User: The target is the phosphocarrier protein HPr from Halanaerobium. Where does my antibody Fv sit on it?

Target: MRVLEIKLENKSGLHARPASQFVSECQSFEAKIEVEKEGQTVNGKSIMSLMTLGASYGDSIKVKAEGKDEEIAVKKLKNLIKTFK

Starting design: VH: DVQLQESGPSLVKPSQTLSLTCSVTGDSITDDDWSWIRKFPGNRLEYMGFVTYYGKAYYNPSLKSRISITRDTSKNQYYLDLNSVTTEDTATYYCANNDFVYWGQGTLVTVSA VL: DIVLTQSPATLSVTPGNSVSLSCRASQSAEDLLHWYQQKSHESPRLLIKYASERLSGIPSRFSGSGSGTDFTLSINSVETEDFGMYFCQQLHRGTATFGGGTKLEIK

A model of the two together, with the target as the first chain:
């Protein structure tokens, strides 16, 4: 299992376009992807679940990947999150 | 491939509980989130709610006091219970995964005295 | 919640012609909008996710565009198998609201 801890520094956090981009990227990995904020964990491959998290500008999140491609997943997701405007 | 199939009664009396089962094959229900959607006469679709891969359920607020979505991982099934039904709950009920790629065939449930 | 209004309610087209189906949101859905096809006696089929991302296996004659409040599903050179109902669904706010649908029928 690999864990990425990152602060959301984009205006929209994990809402709207950033959320759809994040979910689409997560769905490309075989690894199980979870996103945690303040003790609440959601499925990173489900847009409906991700929206219940309420992850906004300035929030810190943990992205957990477990599977054969877990290291690639964490690396690519970190890079994607950094591209959010 | 993942396949979903709804089962349950086709006729339910008003004030009773509508209970449906979704049987999932080709994937474990612990690997995805699972939803219920219904289609009323006149082609109106309504998202009812979902249950997460770890068993927590989220509901449409319009149904929140009447709806329960549960699962049994040993049977690879998840369930819809809708309490206190009226004729306005007559619809075709679908199960689907929560990214809406895989759908069951749908089952018509008529609520009639 | 966001209300989705689809227009027209019914669209008659001769096979081979192209059409556009409209979905308007009462407030911004950003790009969190899906398009479905439903033929008689079948379950809904997801065609386009996130306004413009065509699912694998969906013919290239289907395309989606738009963001915010105005969304369009385009079908270039309609084929006989394309007739049926088309629904949009927003996933931005509330409980994943659906539009009322557009019936695509043969002229």
């Amino acid at each position: 299992m690999r864990v990425l801890e990152i602060k959301l520094e984009n205006k929209s956090g994990l809402h709207a376009r950033p959320a759809s981009q994040f979910v689409s990227e997560c769905q490309s990995f075989e690894a199980k992807i979870e996103v945690e904020k303040e003790g609440q964990t959601v499925n990173g491959k489900s847009i409906m679940s991700l929206m219940t998290l309420g992850a906004s500008y300035g929030d810190s999140i943990k992205v957990k990947a477990e599977g054969k491609d877990e290291e690639i997943a964490v690396k690519k997701l970190k890079n994607l999150i950094k591209t959010f405007k | 491939d993942v396949q979903l199939q709804e089962s349950g009664p086709s006729l339910v009396k008003p004030s009773q509980t509508l209970s449906l089962t979704c049987s999932v094959t080709g994937d474990s229900i612990t690997d995805d989130d699972w939803s219920w959607i219904r289609k009323f006469p006149g082609n109106r679709l309504e998202y009812m709610g979902f249950v997460t891969y770890y068993g927590k359920a989220y509901y449409n607020p319009s149904l929140k006091s009447r709806i329960s979505i549960t699962r049994d991982t040993s049977k690879n099934q998840y369930y819809l219970d809708l309490n206190s039904v009226t004729t306005e709950d007559t619809a075709t009920y679908y199960c689907a995964n929560n990214d809406f790629v895989y759908w069951g065939q749908g089952t018509l449930v008529t609520v009639s005295a | 919640d966001i209300v989705l209004t689809q227009s027209p309610a019914t669209l008659s087209v001769t096979p081979g012609n192209s059409v556009s189906l409209s979905c308007r949101a009462s407030q911004s859905a950003e790009d969190l909008l899906h398009w479905y096809q439903q033929k008689s006696h079948e379950s809904p089929r997801l065609l386009i996710k996130y306004a413009s991302e065509r699912l694998s296996g969906i013919p290239s004659r289907f395309s989606g565009s738009g963001s915010g409040t105005d969304f369009t599903l385009s079908i270039n050179s309609v084929e006989t198998e394309d007739f049926g109902m088309y629904f949009c669904q927003q996933l931005h706010r509330g409980t994943a609201t659906f539009g009322g649908g557009t019936k695509l029928e043969i002229k």

Expert: It covers a helical patch around target Ile47 and Met48, plus neighboring strands bearing Glu34 and Asn43. Numbering is sequential along each chain. All structures and outcomes here are computed predictions about the interface, not measurements.

User: What about light-chain Glu30 to Asp, Thr95 to Asp and Ala96 to Pro?

Expert: The design ranks about level with the start, which stays. Light-chain Asp30 adds a hydrogen bond to target Arg17's backbone, but light-chain Leu91 loses target Met48, perhaps offsetting that gain.

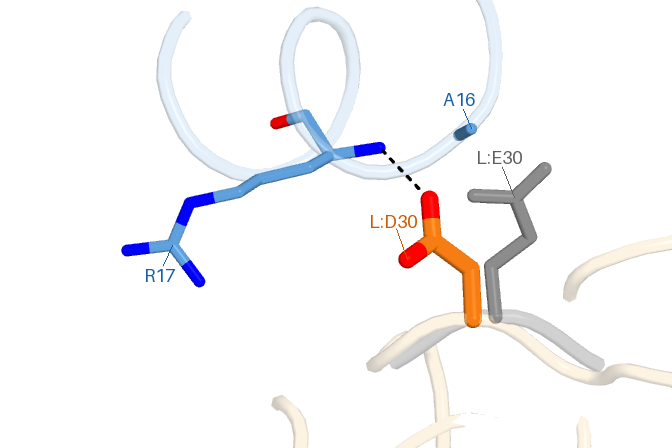
Light-chain Glu30 to Asp near target Ala16 and Arg17, with the old side chain gray, the new orange and target residues blue. Only one of the repeated predictions is pictured each time, with dashes for its possible hydrogen bonds; the text goes by what most predictions agree on, which may be fewer bonds.

User: Heavy-chain Asp32 to Asn, with light-chain His92 to Tyr?

Expert: The ranking is essentially unchanged, so neither is kept. Both behave like their predecessors: the asparagine grazes target Asn43, and the tyrosine rests against target Ala16.

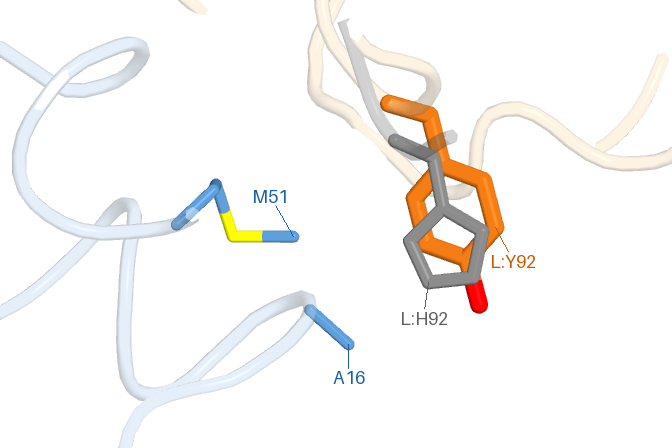
Light-chain His92 to Tyr near target Ala16 and Met51.

User: Light-chain Leu32 to Asp and Lys49 to Gly?

Expert: The calculation strongly disfavors them and finds no reliable binding arrangement. The leucine covers target Ala16, Ser20 and Ile47, while the lysine hydrogen-bonds to target Gln27. Burying charge on that largely nonpolar patch is probably costly, though either mutation could be responsible.

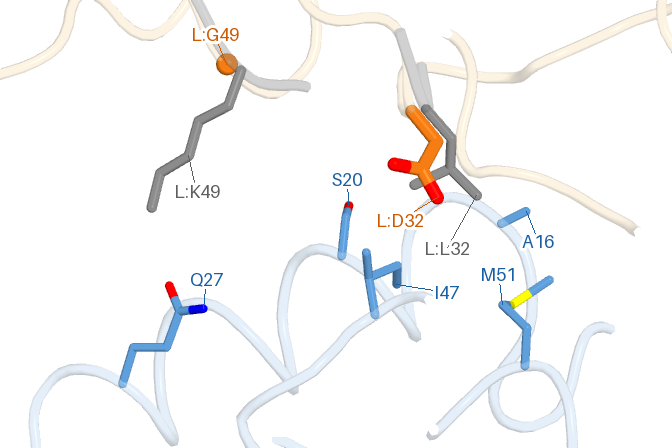
Light-chain Leu32 to Asp and Lys49 to Gly, overlaid on the earlier pose, near target Gln27 and Ile47.

User: Heavy-chain Tyr53 to Asn, with light-chain Asp31 to Asn?

Expert: This ranks higher and becomes the best design so far. Light-chain Asn31 trades a salt bridge with target Arg17 for a hydrogen bond to Ser20, while still touching Arg17. Heavy-chain Asn53 gives up the tyrosine's packing and its hydrogen bond to target Glu34. These contacts do not readily explain the gain.

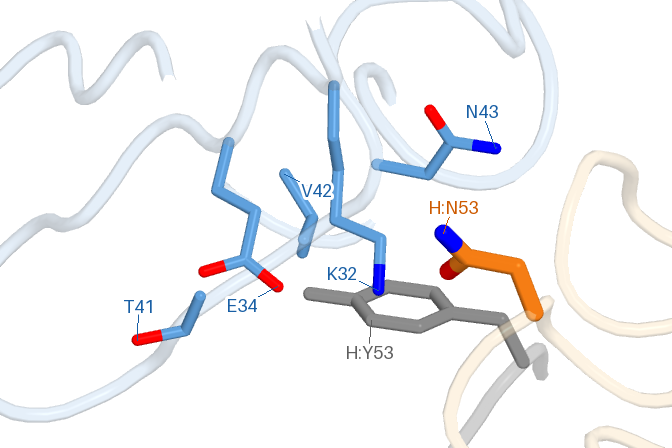
Heavy-chain Tyr53 to Asn near target Lys32, Glu34 and Asn43.

User: From there, heavy-chain Tyr58 to Ser and light-chain Leu91 to Phe?

Expert: The pair ranks lower and is dropped. Serine hardly reaches target Thr52, where the tyrosine rests. The new phenylalanine adds target Ile47, but heavy-chain Phe50 loses target Met48, suggesting disturbed packing.

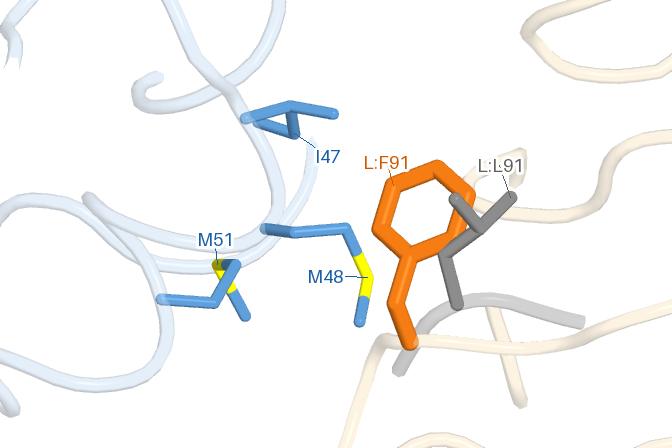
Light-chain Leu91 to Phe near target Ile47, Met48 and Met51.

User: How about heavy-chain Asp33 to Trp, Tyr54 to Leu and Tyr58 to Arg, plus light-chain Glu30 to Gly?

Expert: That set is disfavored. Tryptophan finds new packing but sacrifices the aspartate's hydrogen bonds to target Asn43 and Ser46, and the other mutated positions disengage. Heavy-chain Tyr47 and Phe50 also lose target Met48, and new hydrogen bonds from heavy-chain Asp99 apparently cannot compensate.

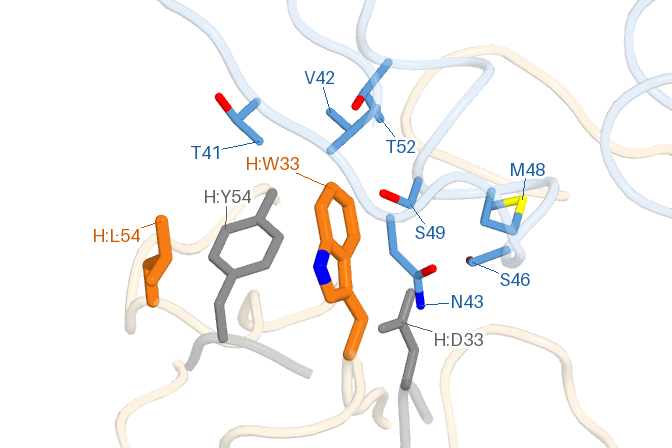
Heavy-chain Asp33 to Trp and Tyr54 to Leu near target Thr41, Asn43 and Ser46.

User: Heavy-chain Asn98 to His, with light-chain Leu32 to Ala and Ala96 to Trp?

Expert: It ranks far lower, with no dependable complex predicted. The asparagine and the original alanine both touch target Met48, so rings may crowd it. Shortening the leucine probably also costs packing against target Ala16 and Met51.

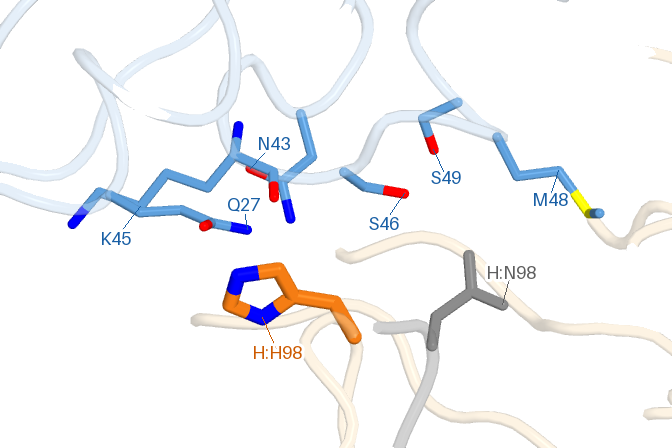
Heavy-chain Asn98 to His near target Ser46, Met48 and Ser49.

User: Light-chain Glu30 to Trp, Leu32 to Asp and Leu91 to Phe?

Expert: These are heavily disfavored, and the antibody's placement becomes uncertain. The original residues cover target Ala16, Met48 and Met51. Light-chain Leu32 has now been replaced in each large drop, which implicates it without isolating it.

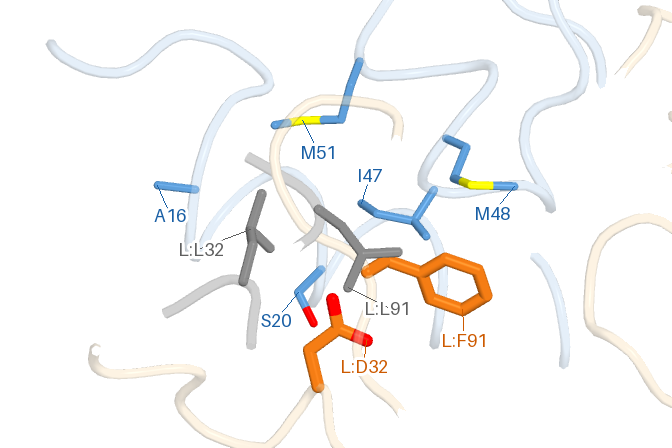
Light-chain Leu91 to Phe and Leu32 to Asp near target Ala16, Met48 and Met51.

User: Light-chain Tyr50 to Arg and Leu91 to Val?

Expert: This ranks far below the best design so far and yields no trustworthy pose. The tyrosine lies against target Ser20 and Ile47, and the leucine against Met48. Adding charge while trimming nonpolar cover may suit this patch poorly.

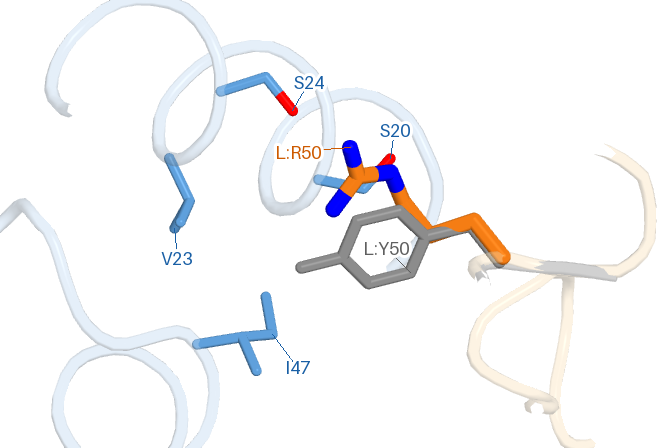
Light-chain Tyr50 to Arg, overlaid on the earlier pose, near target Ser20 and Ile47.

User: Heavy-chain Asn98 to Thr, with light-chain Asn31 to Tyr, Glu53 to Tyr and Leu91 to Val?

Expert: The calculation disfavors the combination. Threonine gains a hydrogen bond to target Ser46, and valine touches Ile47 and Met48. However, light-chain position 31 loses its bond to target Ser20, and light-chain Leu32 leaves target Ala16, which may outweigh those gains.

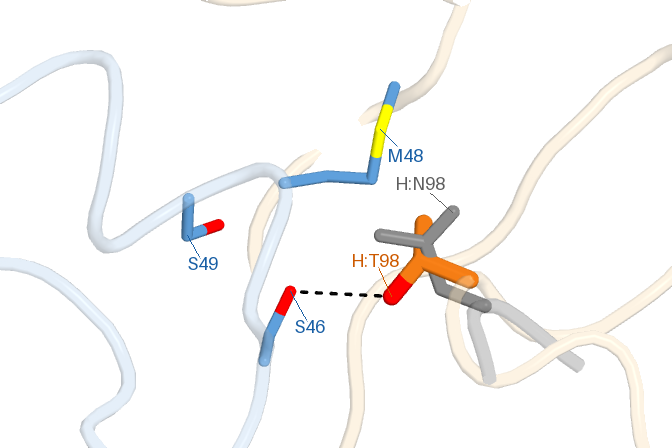
Heavy-chain Asn98 to Thr near target Ser46, Met48 and Ser49.

User: What about heavy-chain Asp32 to Asn, Tyr54 to Arg and Asn98 to Leu?

Expert: They are favored, and all carry forward. Arginine exchanges a hydrogen bond to target Thr41's backbone for a salt bridge with target Glu34, which heavy-chain Asn53 now hydrogen-bonds to as well. Leucine gives target Met48 a nonpolar neighbor and reaches Ser49, while heavy-chain Asn32 stays peripheral. Both charge pairing and packing plausibly contribute.

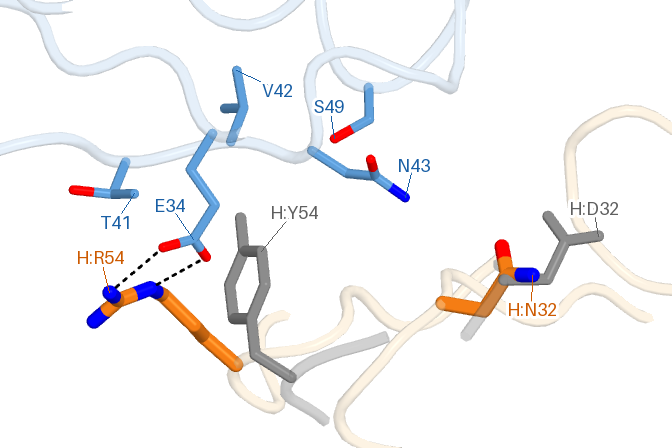
Heavy-chain Tyr54 to Arg and Asp32 to Asn near target Glu34, Thr41 and Asn43.

User: Heavy-chain Asp33 to Tyr, with light-chain Asn31 to Tyr and Leu91 to Tyr?

Expert: The design ranks much lower and cannot be placed with confidence. It removes side chains that hydrogen-bond to target Ser20, Ser46 and Ser49, and adds bulk beside Met48. The rings may simply not fit.

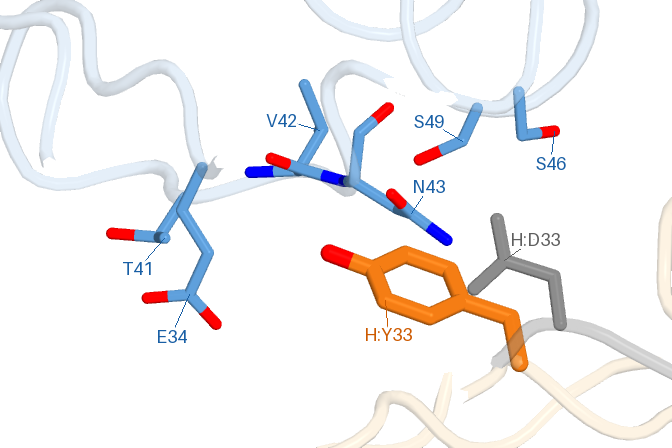
Heavy-chain Asp33 to Tyr near target Asn43, Ser46 and Ser49.

User: Heavy-chain Asn53 to Leu and Asp99 to Asn, with light-chain Arg93 to Lys and Ala96 to Ser?

Expert: Together they rank higher, giving a new best design so far. Leucine packs against target Glu34 and Asn43 in place of a hydrogen bond. Heavy-chain Asn99 bonds to target Lys45's backbone, and the backbone of heavy-chain Thr30 bonds to target Lys32. The new serine keeps contact with target Met48, while the new lysine has no steady partner. The contacts point toward the heavy-chain mutations, though none is isolated.

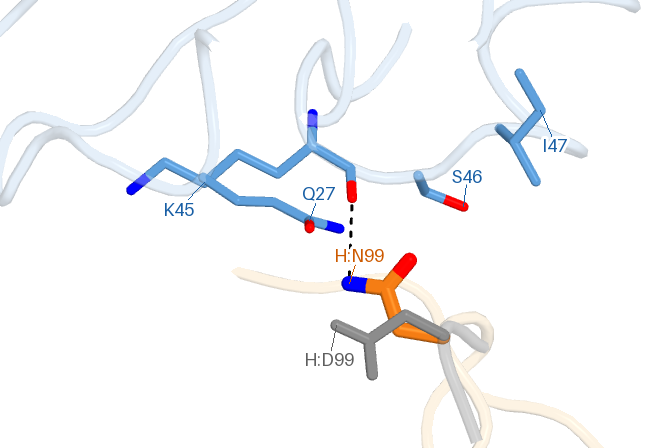
Heavy-chain Asp99 to Asn near target Gln27 and Lys45.

User: Heavy-chain Leu53 to Phe and Tyr58 to Arg, with light-chain Tyr50 to Arg?

Expert: This is disfavored by the calculation. Phenylalanine touches more of the strands, but heavy-chain position 58 loses a hydrogen bond to target Gln40, and heavy-chain Thr30 loses its bond too. Light-chain Arg50 turns from target Ser20 and Ile47 toward Ser24 and Gln27, possibly a poor trade.

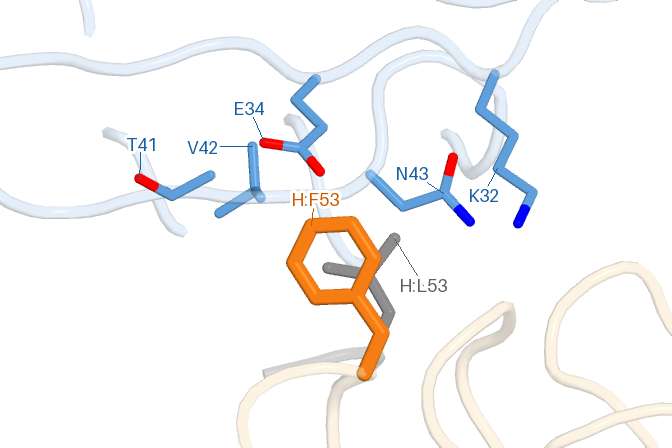
Heavy-chain Leu53 to Phe near target Glu34, Thr41, Val42 and Asn43.

User: Light-chain Glu30 to Asp and His92 to Tyr?

Expert: It is roughly a tie, so neither is adopted. Aspartate again bonds to target Arg17's backbone, and tyrosine settles against Ala16, which histidine only brushes. The added contacts bring no evident benefit.

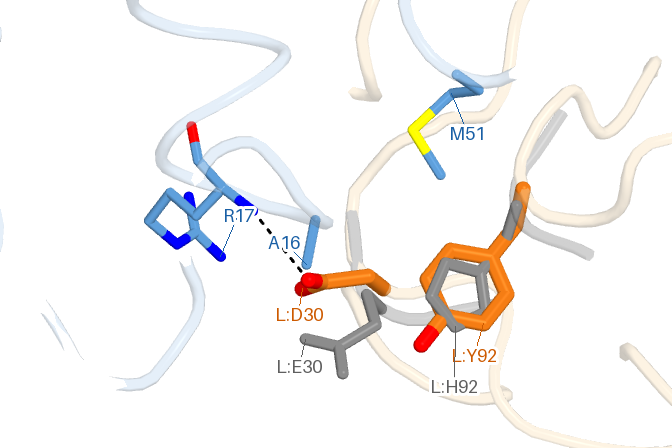
Light-chain Glu30 to Asp and His92 to Tyr near target Ala16, Arg17 and Met51.

User: Which design is best overall?

Expert: The one carrying heavy-chain Asp32 to Asn, Tyr53 to Leu, Tyr54 to Arg, Asn98 to Leu and Asp99 to Asn, with light-chain Asp31 to Asn, Arg93 to Lys and Ala96 to Ser. It ranks far higher than the start, and its interface is confidently predicted.

Final design: VH: DVQLQESGPSLVKPSQTLSLTCSVTGDSITDNDWSWIRKFPGNRLEYMGFVTLRGKAYYNPSLKSRISITRDTSKNQYYLDLNSVTTEDTATYYCANLNFVYWGQGTLVTVSA VL: DIVLTQSPATLSVTPGNSVSLSCRASQSAENLLHWYQQKSHESPRLLIKYASERLSGIPSRFSGSGSGTDFTLSINSVETEDFGMYFCQQLHKGTSTFGGGTKLEIK

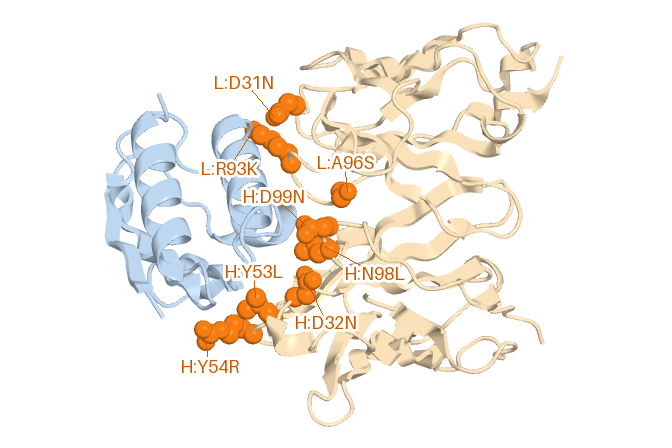
The final complex, with the target pale blue, the antibody pale orange and side chains that differ from the start as orange spheres.

User: What does this target want from a binder?

Expert: The predictions favor a largely nonpolar enclosure for target Met48, built from heavy-chain Tyr47, Phe50, Leu98 and Phe100 and light-chain Leu91, with a small residue at light-chain position 96. Light-chain Leu32 and Tyr50 extend that cover over target Ile47.

Around this core, they favor compact polar partners: heavy-chain Asp33 for target Ser46 and Ser49, heavy-chain Asn99 for target Lys45's backbone, and light-chain Asn31 for target Ser20. Target Glu34 is served by a positive heavy-chain Arg54 and packing from heavy-chain Leu53, while heavy-chain Tyr58 spans target Gln40 and Thr52.

They disfavor designs that replace light-chain Leu32 or Tyr50, remove heavy-chain Tyr58, or put large rings at heavy-chain position 33 or light-chain positions 31, 91 and 96. Because the mutations come in groups, each single-position preference remains an inference.